Side-chain replacements in a nanobody against a copper-binding protein

The target was a copper-binding protein from unclassified Acidobacteriota: MMILKATLSVSCRQQLRVNDAPATPTPATVTGTPLELPSPVIGKPYFGTGVITIINRKEGGIEIKHEEIKGLMPAMTMEFLVKTRSLLNEVQVGNRVDFTVVETGKGEFITELKKTVQ

The starting nanobody, numbered sequentially rather than by an antibody scheme, was: EVQLVESGGGLVQAGGFLRLSCELRGSTFRNRPMAWFRQAPGKEREFVAGMGMYTVYAEFVKGRFTISRDNAKSTVYLQMSSLKPEDTAIYFCARTRSYFGPFTEENVEYWGRGTQVTVSS

Predicted complex (target, then binder):
Amino acid sequence: MMILKATLSVSCRQQLRVNDAPATPTPATVTGTPLELPSPVIGKPYFGTGVITIINRKEGGIEIKHEEIKGLMPAMTMEFLVKTRSLLNEVQVGNRVDFTVVETGKGEFITELKKTVQ
Amino acid sequence: EVQLVESGGGLVQAGGFLRLSCELRGSTFRNRPMAWFRQAPGKEREFVAGMGMYTVYAEFVKGRFTISRDNAKSTVYLQMSSLKPEDTAIYFCARTRSYFGPFTEENVEYWGRGTQVTVSS
Repeated sequence: MMILKATLSVSCRQQLRVNDAPATPTPATVTGTPLELPSPVIGKPYFGTGVITIINRKEGGIEIKHEEIKGLMPAMTMEFLVKTRSLLNEVQVGNRVDFTVVETGKGEFITELKKTVQ
Repeated sequence: EVQLVESGGGLVQAGGFLRLSCELRGSTFRNRPMAWFRQAPGKEREFVAGMGMYTVYAEFVKGRFTISRDNAKSTVYLQMSSLKPEDTAIYFCARTRSYFGPFTEENVEYWGRGTQVTVSS
């Protein structure tokens, strides 16, 4: 058993979270200062794959049950906004898709979205 | 048709506790980034707490408030403790664009109507 050493002691005064909790990692919950957040690289494309569960054409949103997006987030079901609504024109609920998502500092937007050929 | 419905506000004495709730209706909630803001009379609205991929608190509330969510109920909560008269404000729920922050007003997609919290001395 190991105690994850505080990564905070790495560079800043960010607090070590939990010693305890050898439980599964709390998904995406990190207690930190308001000014310092772990962040994806702005402008970097991240690649995902998953199955569309909801399309909100009015708001330009798409909910995808996706596999891990390496370097960004674990496998989960969540809604992304699309950069251009026309990306939604050739997909429907239940399609398996490959997609690209980019963090812009003002949101995470899907910039490419394609059905997986079957 | 997207609607954020806050509840749980009220009058409480200093040192007291409240739990605010905010239910999202008419759109997808699961893991969507949510935040609480507040506005005291005569002041600008300010960030209180946010929850997306990470949980963030404004410095003034660290340690006293806890944000949490229940995806099955499409609801985000703000558990408030050790309340002070300076916490008197209208508390607004918001759904925001970025899962990673920042939780700024310009990144809010939808606002709730707000719920009044009044802390008496």

All structures and effects on binding described here were inferred by computation, and none was measured.

The first replacement, R30->Y, changed a CDR1 arginine that only grazed the target's E63 and T77. It was expected to leave binding about as it was, and the starting design remained the incumbent. The variant could not be placed reliably on the target, so the tyrosine's contacts were unknown.

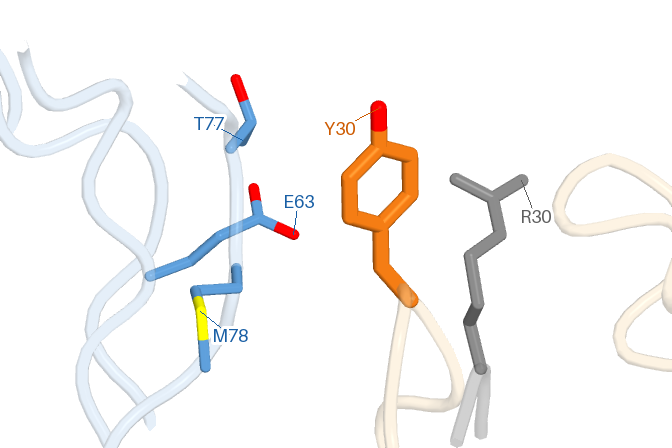
R30->Y is shown near target E63, T77 and M78, with the old side chain gray, the new one orange and the target residues blue. In every panel, a dashed line is a polar contact in that particular model; the text follows the consensus of the predictions, so the two can differ.

E59->F altered the binder's CDR2, where the glutamate made no persistent contact with the target. The variant's predicted affinity probably stayed level with the incumbent's, and it was not kept. The pose shifted, but the phenylalanine found no steady partner either, which suggested that the position lay outside the working interface.

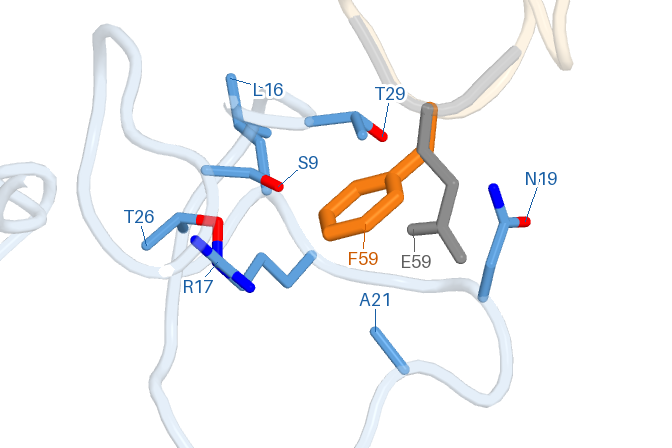
Binder E59->F is shown with target S9, L16, R17, N19, A21, T26 and T29, the old binder superposed on the variant's pose.

G52->W put the largest side chain in place of a CDR2 glycine that had no lasting target contact. This was a predicted loss for binding, and the glycine stayed. No reliable pose emerged to explain it, though the loop may have lacked room for an indole or needed glycine's backbone freedom.

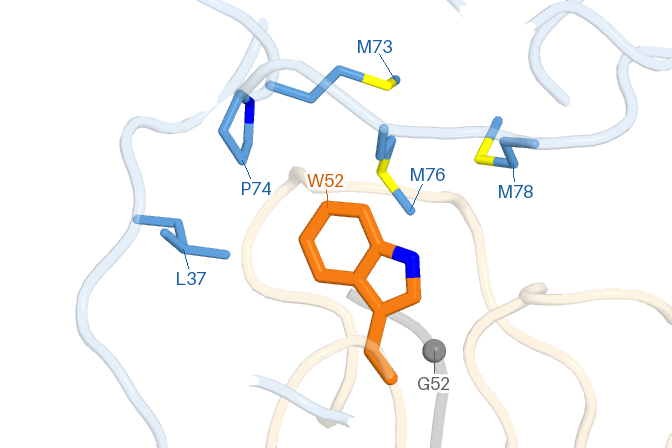
G52->W is shown with target L37, M73, P74, M76 and M78.

R30->P/V56->E changed both the CDR1 arginine that brushed target E63 and T77 and a CDR2 valine with no steady partner. The pair was expected to improve binding and became the incumbent. The nanobody adopted a different pose, in which P30 grazed target E79 and E56 lay against target R13, forming a salt bridge. That charge pair may have helped, as may a CDR1 stiffened by proline, but neither replacement was tried alone.

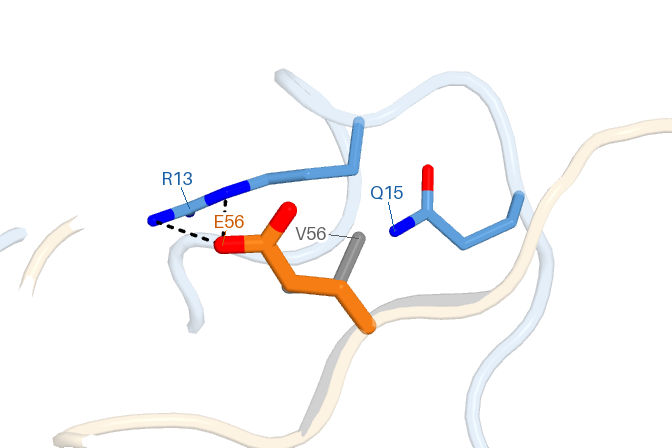
V56->E is shown with target R13 and Q15, the old binder superposed on the variant's pose.

R32->Y replaced a CDR1 arginine that rested against target E79 and L81 and made hydrogen bonds to E79 involving both backbones. Modelled affinity probably sank far below the incumbent's, and the variant was dropped. Its pose was too uncertain to read. A rigid, neutral ring was plausibly a poor substitute for a flexible, positive side chain beside a glutamate.

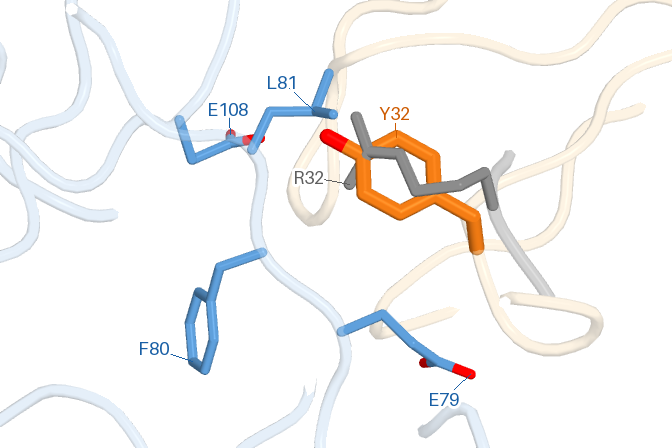
R32->Y is shown with target E79, F80, L81 and E108.

In CDR3, R97->P removed an arginine that skimmed target L81, K106, G107, E108 and F109. The replacement was computed to be roughly binding-neutral and was not carried forward. In a shifted pose, the proline pressed on target K106 and binder S98 gained a hydrogen bond to target E103. Meanwhile binder V2, F29 and R32 lost their packing on target E59, I54 and L81, respectively, so gains and losses may have cancelled.

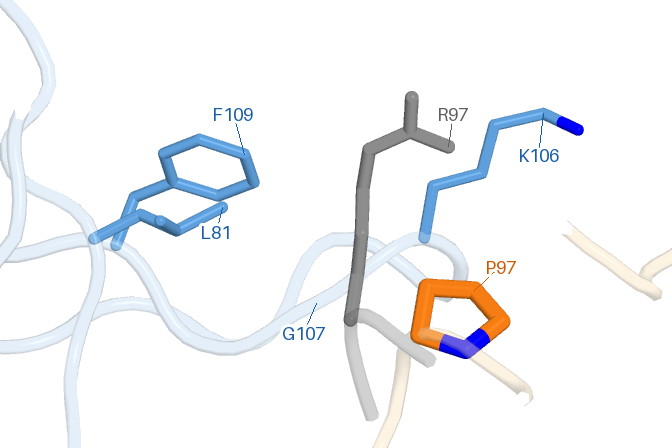
R97->P is shown with target L81, K106, G107 and F109.

F29->L trimmed a CDR1 ring that lay across target I54, N56, G61, I62 and E79. Binding was expected to stay much the same, and the incumbent kept its phenylalanine. The leucine gave up target I54 and I62, held the rest and reached E59, while binder R97 gained a main-chain hydrogen bond to target E108. A smaller hydrophobic residue apparently sufficed once the pose adjusted.

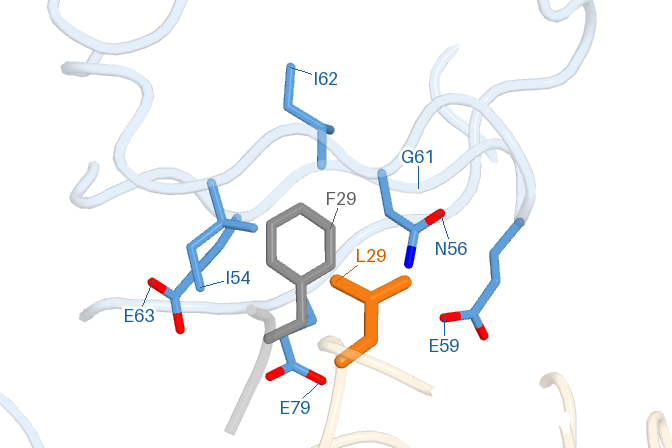
F29->L is shown with target I54, N56, E59, G61, I62, E63 and E79.

S27->R replaced a CDR1 serine that was hydrogen-bonded to target E59. The variant's predicted affinity probably fell below the incumbent's, so the serine stayed. The arginine did not pair with that glutamate and merely brushed target I54. As the pose moved, binder T28 lost its hydrogen bond to target N56 and binder F29 its contact with target G61. New polar contacts elsewhere, including a salt bridge from binder R32 to target E79, seemingly could not make up for the loss of a short, well-placed hydroxyl.

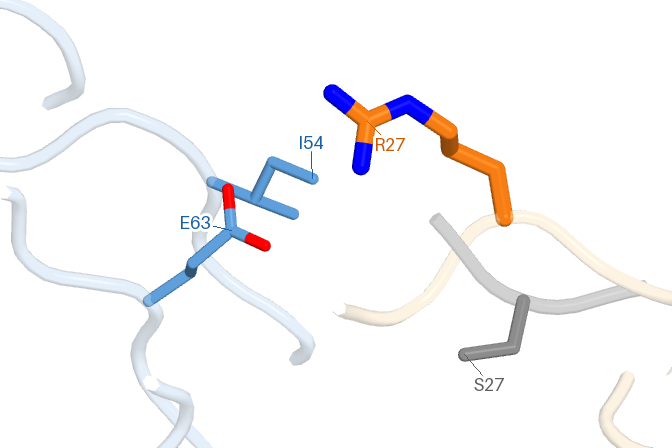
S27->R is shown with target I54 and E63, the old binder superposed on the variant's pose.

N31->F changed a CDR1 asparagine that lay against target E79 and hydrogen-bonded to it through both side chain and backbone. It was a modelled loss for binding and was set aside. The phenylalanine preserved the packing and the backbone bond, but not the side-chain bond. Beside the acidic E63 and E79 of the target, a nonpolar ring probably offered nothing in exchange.

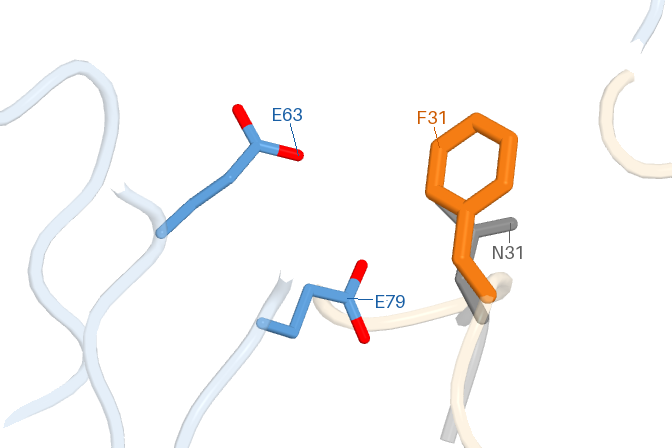
N31->F is shown with target E63 and E79.

E109->I removed a CDR3 glutamate that sat close to the like charge of target E59. It was expected to weaken binding and was not kept. The isoleucine settled against target L81, and binder R32 and R95 formed salt bridges to target E79. However, the shifted CDR1 lost the bond from S27 to target E59 and the contacts of T28 and F29 with target N56. Relieving an apparent repulsion may have cost more in CDR1 than it returned.

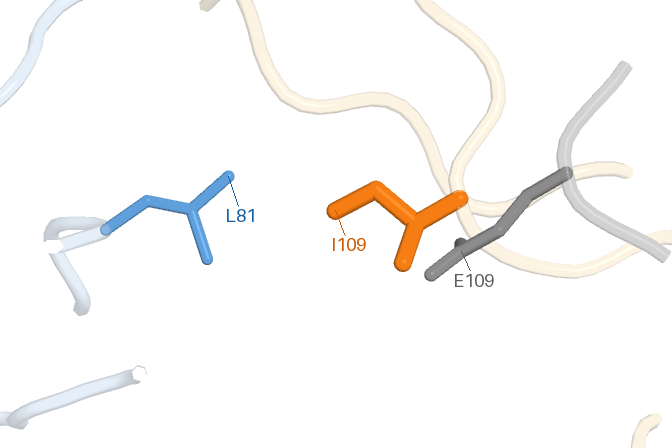
E109->I is shown with target L81.

N31->R returned to the asparagine that packed and hydrogen-bonded against target E79. Computed affinity probably rose above the incumbent's, and the replacement was carried forward with R30->P/V56->E. Like phenylalanine, arginine retained the packing and backbone bond to target E79 without the side-chain bond, but it also formed a salt bridge to target E63. The contrast suggested that this acidic patch rewarded positive charge more than bulk.

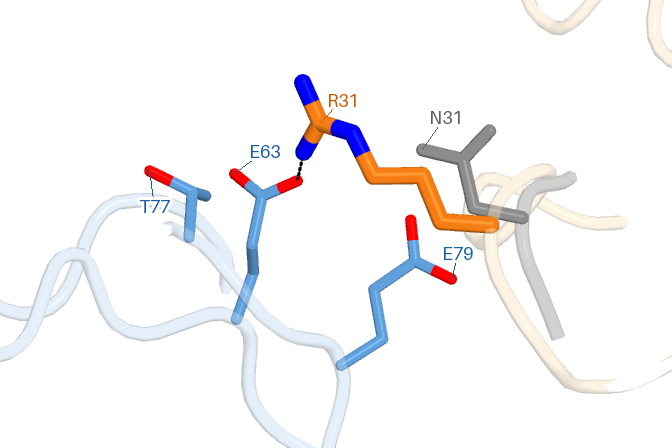
N31->R is shown with target E63, T77 and E79.

F29->I/Y57->F altered the ring covering target I54, N56, G61, I62 and E79, along with a CDR2 tyrosine that touched target Q14 and made a main-chain hydrogen bond to C12. Together they were a large predicted loss for binding and were discarded. The isoleucine no longer reached target I54 or I62, the new phenylalanine only grazed target C12, and binder R31 lost its bridge to target E63. Leucine had shed the same I54 and I62 contacts without penalty, so isoleucine's branching near the backbone might have mattered, but the pair left the cause unresolved.

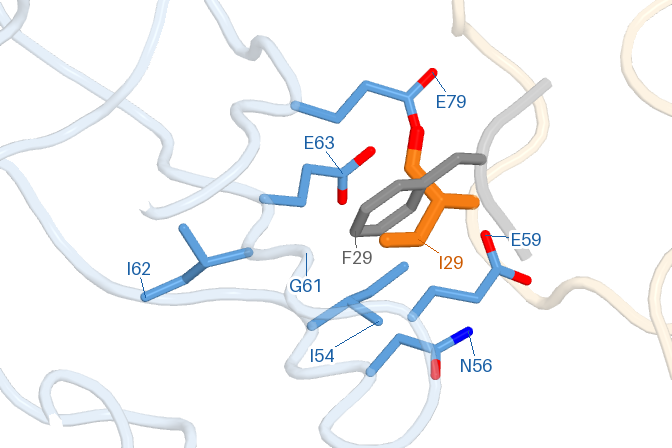
F29->I is shown with target I54, N56, E59, G61, I62, E63 and E79.

Y57->I changed only the tyrosine that met target C12 and Q14. It was expected to leave binding essentially unchanged, and the incumbent stood. The isoleucine had no persistent partner, so those contacts appeared dispensable. This cast more suspicion on F29->I in the preceding pair, without isolating it.

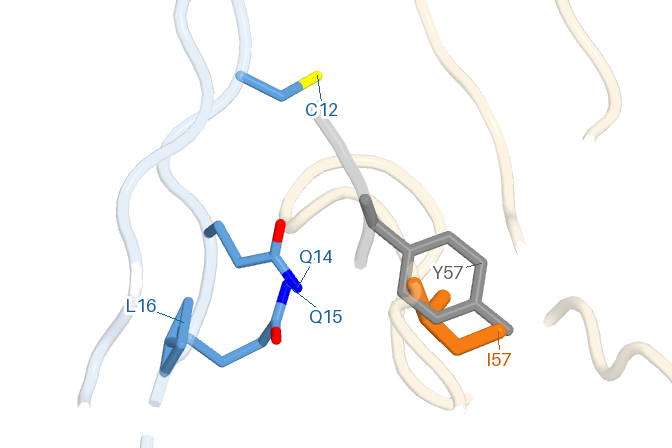
Y57->I is shown with target C12, Q14, Q15 and L16.

F29->Y/Y99->M added a hydroxyl to the CDR1 ring on the target's I54 patch and replaced a CDR3 tyrosine. That tyrosine lay on target M78 and E108, bonding to the backbone of E79 and, through its own backbone, to E108. Predicted affinity probably dropped below the incumbent's, and neither replacement was kept. Binder Y29 bonded to the backbone of target N56 and G61 but left I54 and I62, while binder M99 preserved the old contacts except the bond to target E79. Either change could have been responsible.

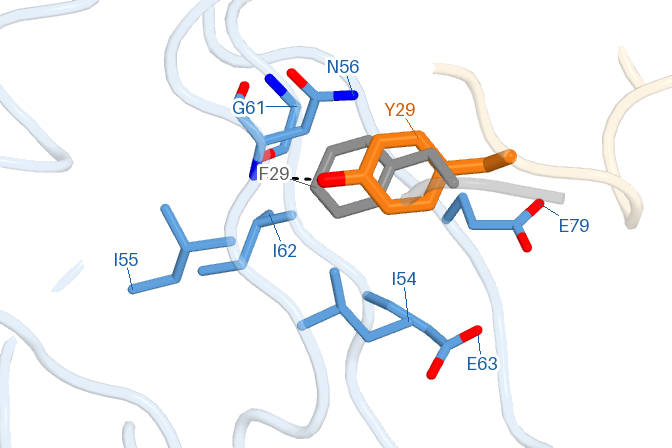
F29->Y is shown with target I54, I55, N56, G61, I62, E63 and E79.

E59->N neutralized the binder's CDR2 glutamate, which by then brushed target V10. The replacement was modelled as about binding-neutral and was not adopted. The asparagine made only glancing contact with target T31, and binder N107 came away from target K106. As with phenylalanine earlier, the position seemed too peripheral to matter much.

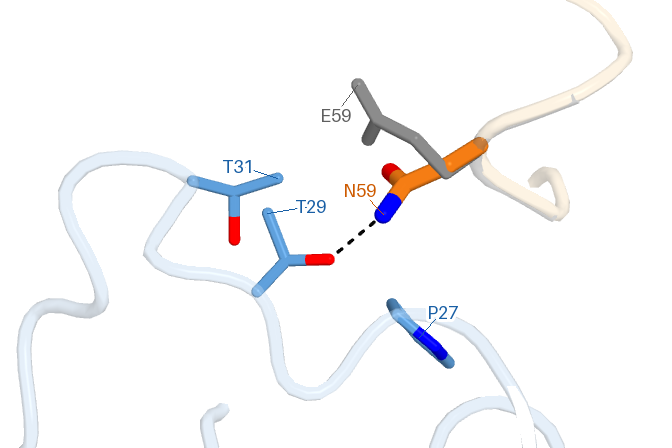
Binder E59->N is shown with target P27, T29 and T31, the old binder superposed on the variant's pose.

Y99->H exchanged the CDR3 tyrosine at target M78, E79 and E108 for a smaller polar ring. It was expected to improve binding and joined the incumbent. Histidine kept the tyrosine's contacts, including the bond to the target E79 backbone that methionine had lacked, and added a side-chain hydrogen bond to target E108. In the adjusted pose, binder T28 gained a bond to target E59 and binder R97 engaged target L81 and K106, although binder S98 and F100 lost contacts with target E108. The imidazole, with two nitrogens able to hydrogen-bond, probably suited this partly polar site better.

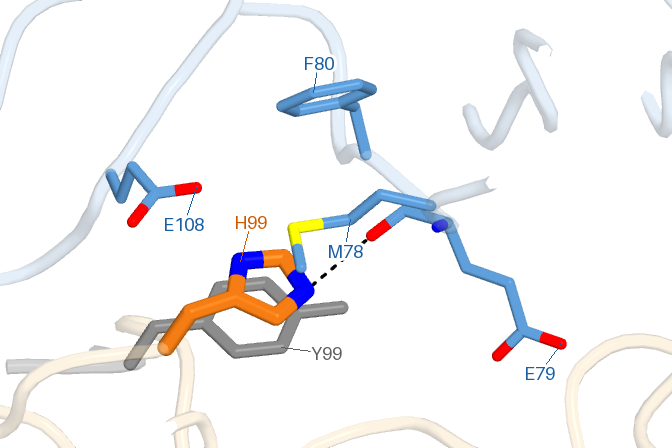
Y99->H is shown with target M78, E79, F80 and E108.

S27->F/G101->A replaced the serine bonded to target E59 and a CDR3 glycine that skimmed target E103. The variant's modelled affinity probably fell far below the incumbent's, and it was dropped. Neither new residue held a steady contact, and target E59 also lost its hydrogen bond from the backbone of binder T28 and its salt bridge with binder R95. Disruption around that glutamate echoed S27->R, although the alanine could also have strained CDR3.

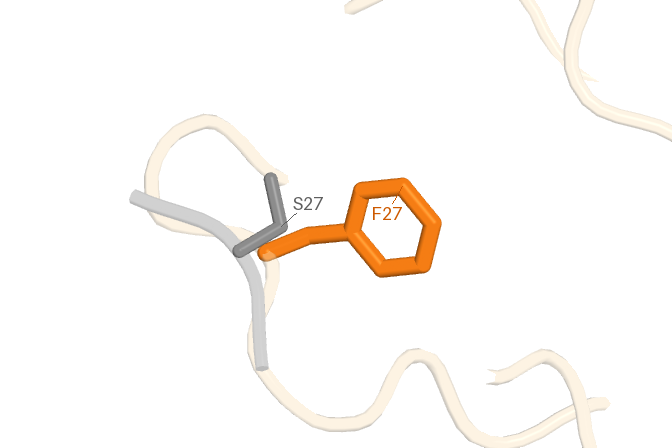
S27->F is shown with the old binder superposed on the variant's pose and no target residue near enough to draw.

R32->S/N107->D shortened the arginine on target E79 and L81, and put a charge on a CDR3 asparagine that touched target K106 and bonded to the backbone of G107. The pair was a large computed loss for binding, and the incumbent held. No trustworthy pose was obtained. Losing the arginine was a plausible cause, given R32->Y, but the aspartate's share could not be separated.

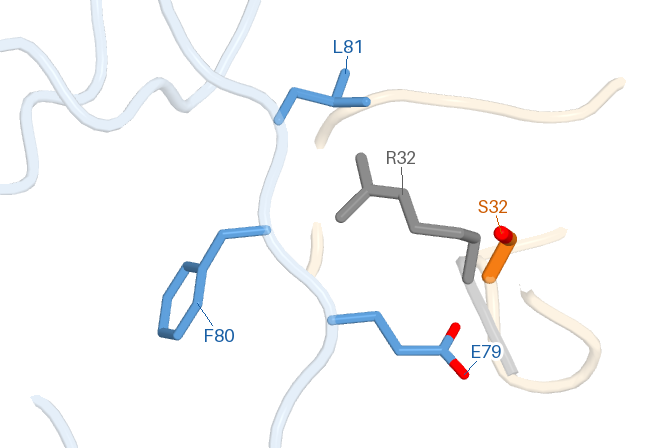
R32->S is shown with target E79, F80 and L81, the variant superposed on the earlier design's pose.

The best design overall carried R30->P/N31->R/V56->E/Y99->H, had a confidently modelled interface and was predicted to bind far better than the start. Its sequence was: EVQLVESGGGLVQAGGFLRLSCELRGSTFPRRPMAWFRQAPGKEREFVAGMGMYTEYAEFVKGRFTISRDNAKSTVYLQMSSLKPEDTAIYFCARTRSHFGPFTEENVEYWGRGTQVTVSS

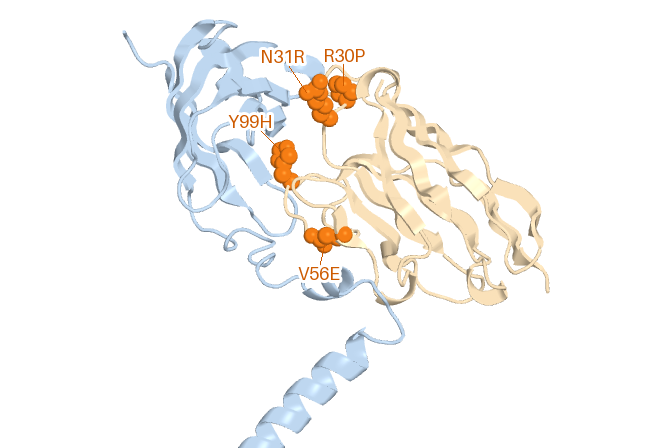
The whole final complex is shown with the target pale blue, the binder pale orange and the side chains that differ from the start as orange spheres.

The predictions favored a binder that met the target's acidic face, especially E59, E79 and E108, with hydrogen-bonding and positive side chains from CDR1 and CDR3. In CDR1 that meant short hydroxyl residues at 27 and 28 toward target E59 and N56, phenylalanine or leucine at 29, and arginines at 31 and 32 over target E79. Proline at 30 and glutamate at 56 were favored as a pair. The salt bridges from binder E56 to target R13 and from binder R31 to target E63 were absent from the final model, so neither looked like a fixed anchor.

In CDR3, the predictions preferred histidine at 99, packed on target M78 and bonded to E108 and the backbone of E79. Around it, binder R95 paired with target E59, and binder R97, S98 and N107 bonded along the target stretch from E103 to E108. Hydrophobic contact came from binder F100 on target P38, P40, L72 and M73, and from M53 in CDR2 on target M76, though neither position was varied.

The predictions disfavored bulky residues at binder positions 27 and 52, a nonpolar ring at 31, the loss of R32, isoleucine at 109 and the F29->I/Y57->F pair, while single replacements at 57, 59 and 97 made little difference. Charge alone was a poor guide: an added arginine was favored where it preserved the neighboring contacts, and disfavored where it unsettled the hydrogen bonds around target N56 and E59.